User: The target is an immunity protein 35 domain-containing protein from Flavobacteriales, possibly just one domain of it.

Target sequence: MLTDQEMLAIAERYLKSRAEHFGGSDIEVVILTDLTIKKPYGNIYDYQSKEYILTGDFNKSLVGNAPFLVEKKTGRVVGFGTADFLESYVEDYENGKMTPSLDLYWYPDEDRFDYK

Starting 71-residue minibinder: GLIVVQFLYRNESGKRRSRRFIINLDVITPESIEKMLEMAERLEEKYGDTMSEEQKEMLKAFIEFLKELLQ

Predicted complex (target, then binder):
């Protein structure tokens, strides 16, 4: 079982890898610890542009980003979608009903995005 | 504080989408409130008819909230 600190480190690596793999701009992001949701199975992290958080300049804000889960047992990351409320994706995950997507999962040890 | 506000709509292709606003009340500026207001009003104008009645009411309330912050 991973600690909160270990899951947070994985979350930071995930965001860096996601930016590299999916052509993110050079926007630096920060995890919003006040918005972290702790579950028995892992932690759900949210993030935003660091510059927006520090300055309040909404031109720097991300508006299409989605929270993600780091699983406590394995460190596997589950990317939630942007087509519904977070609570709907969390419910789907808990019921084993996640909709496949090419980047649904991220495997930290392999630095690999996958649909399964 | 941080406030998260999210709206669900359908785009031109009929695909479900969301728009998330994360509002940093500790540092927010009038210029940024104006930008958020512009984005929220465009969302209402362009996609308001695709939203549920609850989402329409929430978006109207959010627009009013942003307008009050500008005062």
């Amino acid at each position: 079982m991973l600690t909160d600190q270990e899951m947070l480190a994985i979350a930071e690596r995930y965001l860096k890898s996601r930016a590299e793999h999916f052509g993110g701009s050079d926007i630096e992001v920060v995890i919003l610890t006040d918005l972290t949701i702790k579950k028995p199975y892992g932690n759900i992290y949210d993030y935003q542009s660091k510059e927006y958080i520090l300055t309040g300049d909404f031109n720097k804000s991300l508006v299409g980003n989605a929270p993600f889960l780091v699983e406590k047992k394995t460190g596997r990351v589950v990317g939630f979608g942007t087509a519904d409320f977070l609570e709907s994706y969390v419910e789907d995950y808990e019921n084993g009903k996640m909709t496949p997507s090419l980047d649904l999962y991220w495997y930290p040890d392999e630095d690999r995005f996958d649909y399964k | 504080g941080l406030i998260v506000v999210q709206f669900l709509y359908r785009n031109e292709s009929g695909k479900r989408r969301s728009r998330r606003f994360i509002i940093n009340l500790d540092v927010i500026t009038p210029e940024s409130i104006e930008k958020m207001l512009e984005m929220a009003e465009r969302l209402e104008e362009k996609y308001g008819d695709t939203m549920s009645e609850e989402q329409k009411e929430m978006l109207k309330a959010f627009i009013e909230f942003l307008k009050e912050l500008l005062q």

What is the site like?

Model: It includes the target's helical residues L35, Y52, I53 and F58, strand residue D46, and a loop spanning T82 to F85. The binder meets it with two strands, a loop and a helix. All structures and binding effects here are computed rather than measured, and may be mistaken.

User: Does V27A strengthen the binder's predicted hold?

Model: No, modelled binding stays roughly where it was, and the starting design remains the parent sequence. Valine in the binder's loop rests against target T55 and G56, while alanine only grazes that stretch, suggesting this packing contributes little.

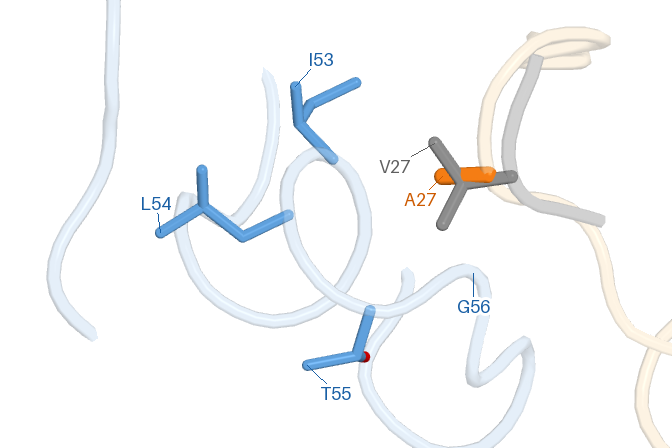
V27A beside target I53 to G56, with the old side chain gray, the new one orange and target residues blue. The close-ups each come from a single predicted structure, whose polar contacts are dashed; only those that persist from model to model count as bonds in the text.

User: Do S18D, N24L and M36W give better affinity than the parent sequence has?

Model: No, predicted affinity is poorer. In the parent sequence, second-strand S18 and N24 hydrogen-bond to target T82 and Y52/I53 respectively, and helical M36 meets target F58. The mutant cannot be placed reliably, so the cause is unclear.

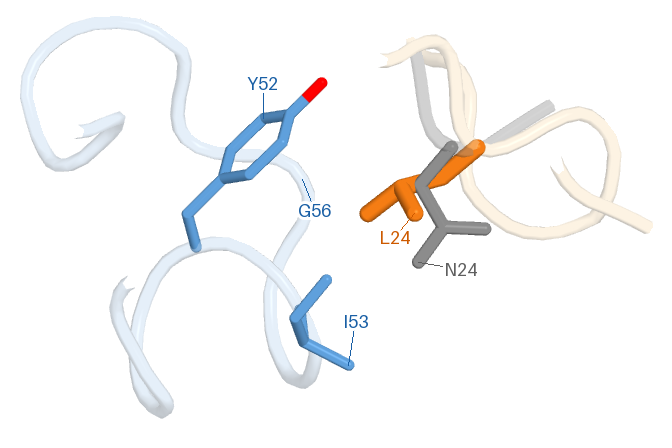
N24L with target Y52, I53 and G56.

User: After L2M, L8Y and E31L, does it bind more or less avidly?

Model: Less avidly, the predictions suggest. Beforehand, first-strand L2 touches target L32 and L35, L8 touches target D84 and F85, and helical E31 skims target N59. The mutant's position is uncertain, and no substitution can be singled out.

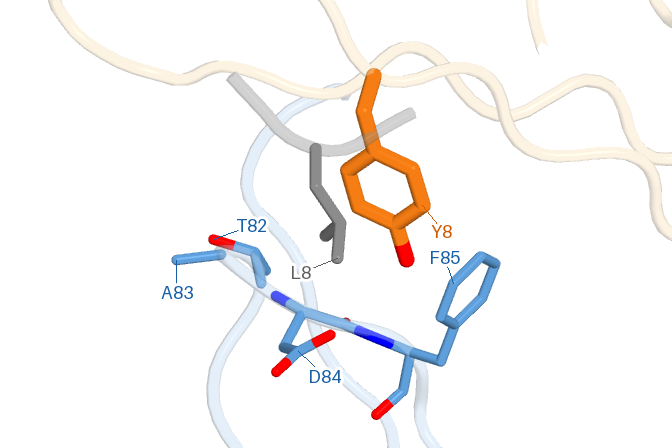
L8Y with target T82 to F85.

User: Does L2Y strengthen the hold?

Model: Yes, computed binding strengthens, and this becomes the parent sequence. Tyrosine keeps leucine's contacts with target L32 and L35 and also reaches D34 and I53, so its ring may cover this largely hydrophobic patch more fully. Binder R16 also gains a hydrogen bond to target A83's backbone.

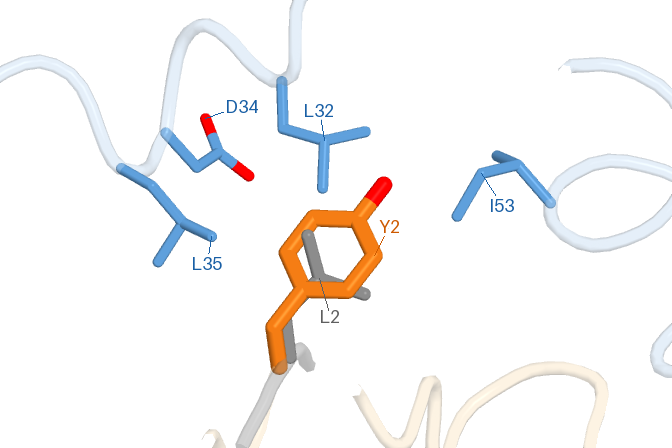
L2Y with target L32, D34, L35 and I53.

User: Does R20S improve affinity?

Model: No, predicted affinity is far poorer. This second-strand arginine forms a salt bridge with target D46, hydrogen-bonds to the backbone of V63 and N65, and lies against P67. Serine lacks its charge and reach, a likely explanation, though the mutant has no dependable modelled arrangement.

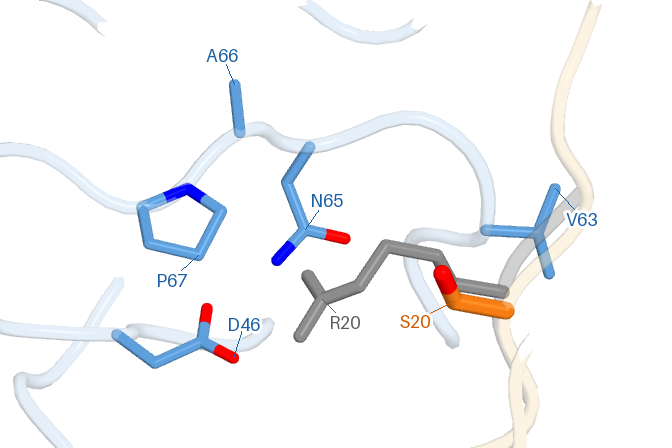
R20S with target D46, V63, N65 and P67.

User: After Y2W and L8W, is binding more or less avid?

Model: Far less avid, by prediction. Tryptophan may be too bulky for the target's L32/L35 patch, where binder Y2 sits, or its D84/F85 patch, where binder L8 sits. No trustworthy structure is available to settle this.

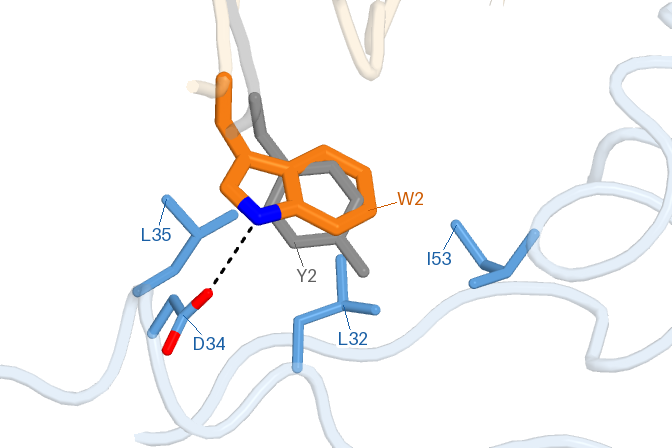
Y2W with target L32, D34, L35 and I53.

User: Do Y2L and I22L strengthen the hold?

Model: No, modelled binding weakens. Binder position 2 loses target D34 and I53. In the second strand, position 22 keeps its backbone hydrogen bond to target Y52 but loses L32, perhaps because leucine branches differently. Either loss could matter.

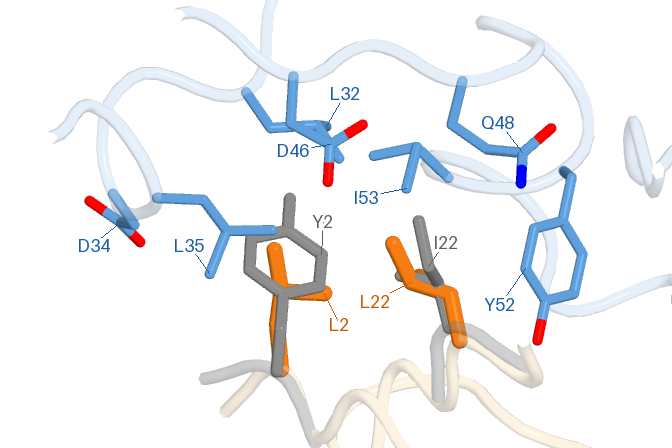
I22L and Y2L with target L32, D34, L35, Y52 and I53.

User: Does M36Y give better affinity?

Model: No, expected affinity is poorer. Tyrosine on the helix keeps target F58 and adds Y52, but binder R20 and S32 lose hydrogen bonds to the target's backbone. Accommodating the ring may shift the binder.

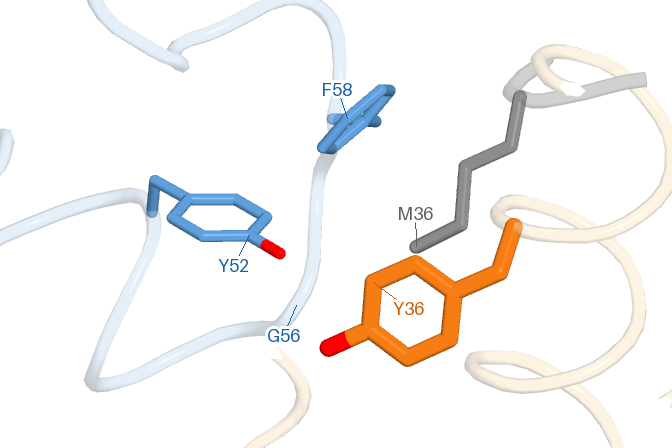
M36Y with target Y52, G56 and F58.

User: After K35Q, does it bind more or less avidly?

Model: More avidly, as modelled, so Q35 joins the parent sequence. The helical lysine leans on target N59. Glutamine keeps that contact, rests against F58, and hydrogen-bonds to D57 and F58's backbone. Its amide, both donor and acceptor, apparently outweighs the hydrogen bonds that binder S32 loses.

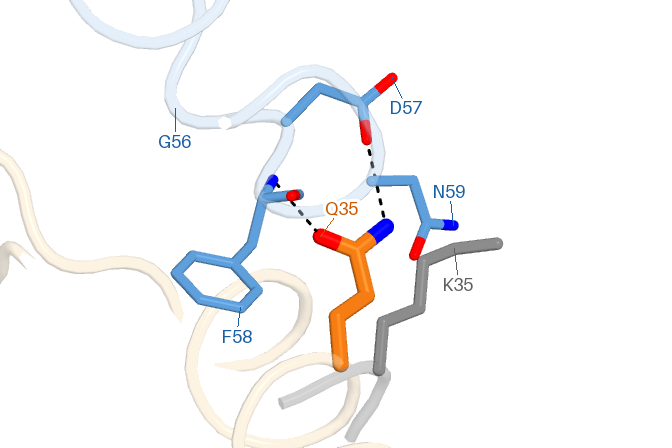
K35Q with target G56 to N59.

User: Do R16K, R17A and V27K strengthen the hold?

Model: Yes, predicted binding strengthens, and all three carry forward. Binder V27 by now only brushes target I53, whereas the longer lysine hydrogen-bonds to L54's backbone and lies against G56. In the second strand, K16 preserves the salt bridge to target D84 but loses A83, and position 17 stays peripheral. The loop contacts may explain the gain, but no mutant isolates them.

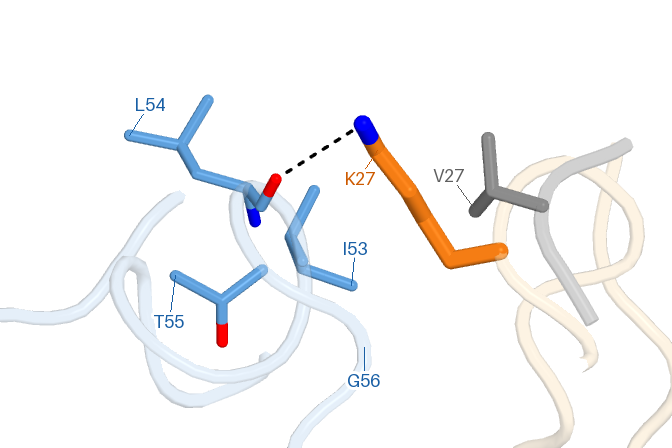
V27K with target I53 to G56.

User: Do S18G and M39Q give better affinity than the parent sequence has?

Model: Yes, computed affinity is better, and both are kept. Glycine gives up serine's extra hydrogen bond to target T82 but retains the backbone pairing. On the helix, Q39 keeps target F58 and trades V63 packing for a hydrogen bond to N59. Binder Q6 and R20 also gain contacts with target T82, so either substitution could be responsible.

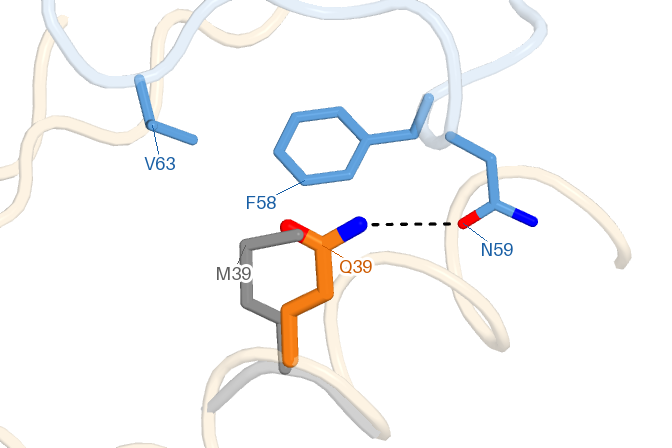
M39Q with target F58, N59 and V63.

User: After V4K and G18S, is binding more or less avid?

Model: Less avid, the predictions indicate. First-strand K4 keeps target L35 and adds a salt bridge to D46, while S18 regains its extra bond to target T82. Binder R20 gains hydrogen bonds but loses packing against target P67 and T82. Lysine may compete with it for the same aspartate, though restoring serine could also matter.

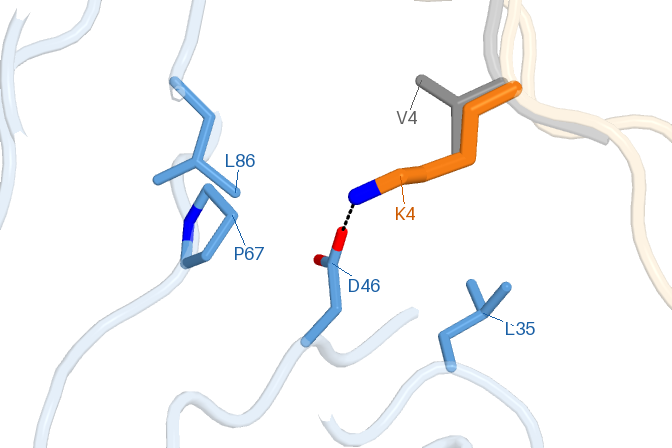
V4K with target L35, D46, P67 and L86.

User: Do Q6N, A17L and Q39I strengthen the hold?

Model: No, modelled binding weakens. The shorter first-strand N6 still bonds to the target's backbone at T82 and D84 but loses F85. Nonpolar I39 cannot hydrogen-bond to target N59, and binder L17 makes little contact. Binder Q35 also loses its bond to target D57, so the cost may be shared.

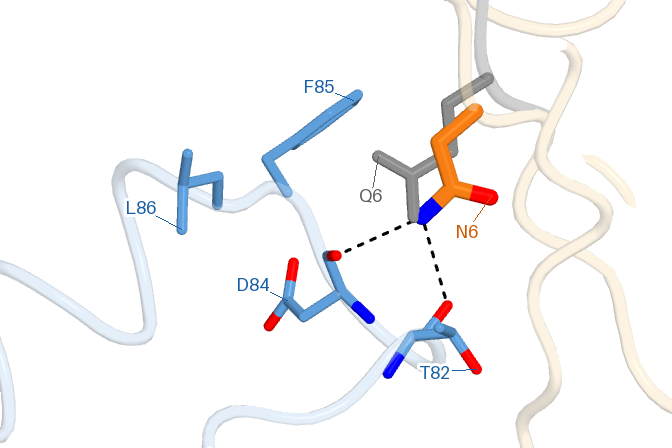
Q6N with target T82, D84, F85 and L86.

User: Does L8R improve affinity?

Model: No, predicted affinity is poorer. Arginine keeps leucine's packing against target D84 and F85 and forms a salt bridge with D84. However, binder K16 loses its own bridge there, and G18 loses its backbone pairing with target T82. The new charge seems to displace an existing partner.

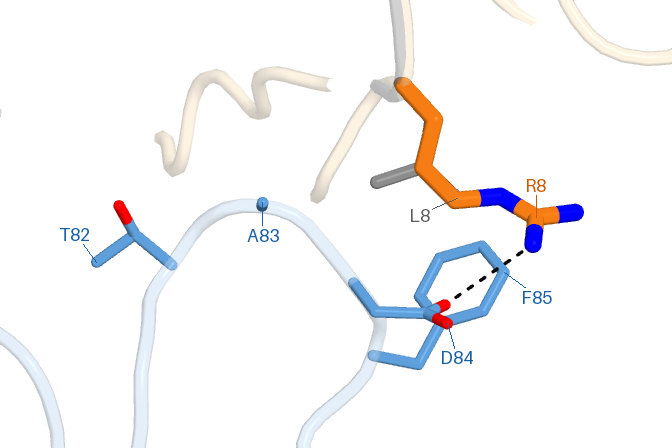
L8R with target T82 to F85.

User: After Q35K, M36Y and Q39M, does it bind more or less avidly?

Model: Far less avidly, as computed. K35 forms a salt bridge with target D57, and Y36 hydrogen-bonds to target Y52, but both glutamines' hydrogen bonds disappear, as does binder N24's backbone bond to Y52. The new contacts apparently cannot replace that network.

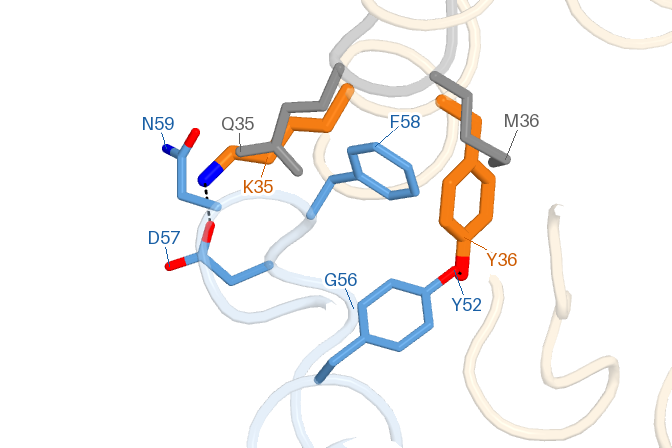
Q35K and M36Y with target Y52, D57, F58 and N59.

User: Does Y2L alone strengthen the hold?

Model: No, predicted binding stays about level, and the parent sequence keeps tyrosine. Leucine retains target L32 and L35 but loses D34 and I53. Tyrosine's earlier advantage seems to depend on the surrounding sequence, for reasons the contacts do not reveal.

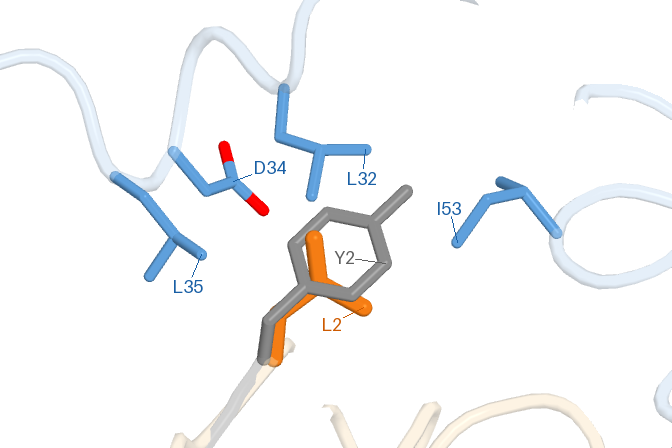
Y2L with target L32, D34, L35 and I53.

User: Which design comes out best overall?

Model: The one carrying L2Y, R16K, R17A, S18G, V27K, K35Q and M39Q. It is predicted to bind far better than the start, with a confidently modelled interface.

Its sequence: GYIVVQFLYRNESGKKAGRRFIINLDKITPESIEQMLEQAERLEEKYGDTMSEEQKEMLKAFIEFLKELLQ

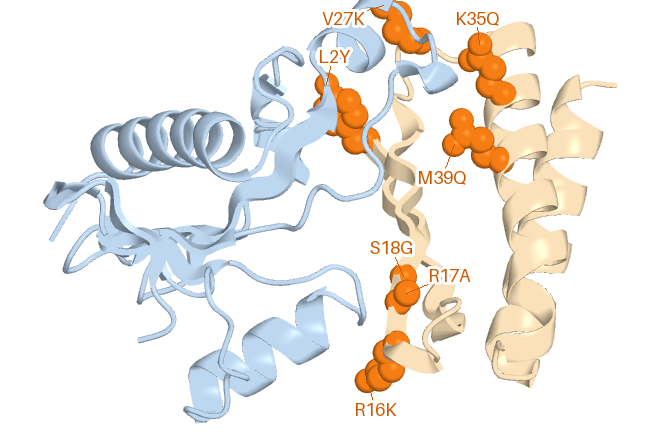
The final complex, with the target pale blue, the binder pale orange and side chains that differ from the start as orange spheres.

User: What does this target want from a binder?

Model: On the binder's strands, the predictions favor arginine at 20 facing target D46, a positive charge at 16 facing target D84, and Q6 and L8 against target F85. Tyrosine or leucine at 2, with V4 and I22, covers the target's L32/L35 patch. Binder G18, I22 and N24 supply backbone hydrogen bonds to target T82 and Y52.

Around target F58, they favor binder F21 and M36 for hydrophobic packing, with glutamines at 35 and 39 bonding to target D57 and N59. Binder K27 reaches the target's backbone nearby, though it, G18 and Q39 show gains only alongside other substitutions.

They disfavor serine at 20, arginine at 8, tyrosine at 36, and combinations that put large aromatics at 8 or 36. An added salt bridge or ring is not expected to help when it displaces contacts already in place.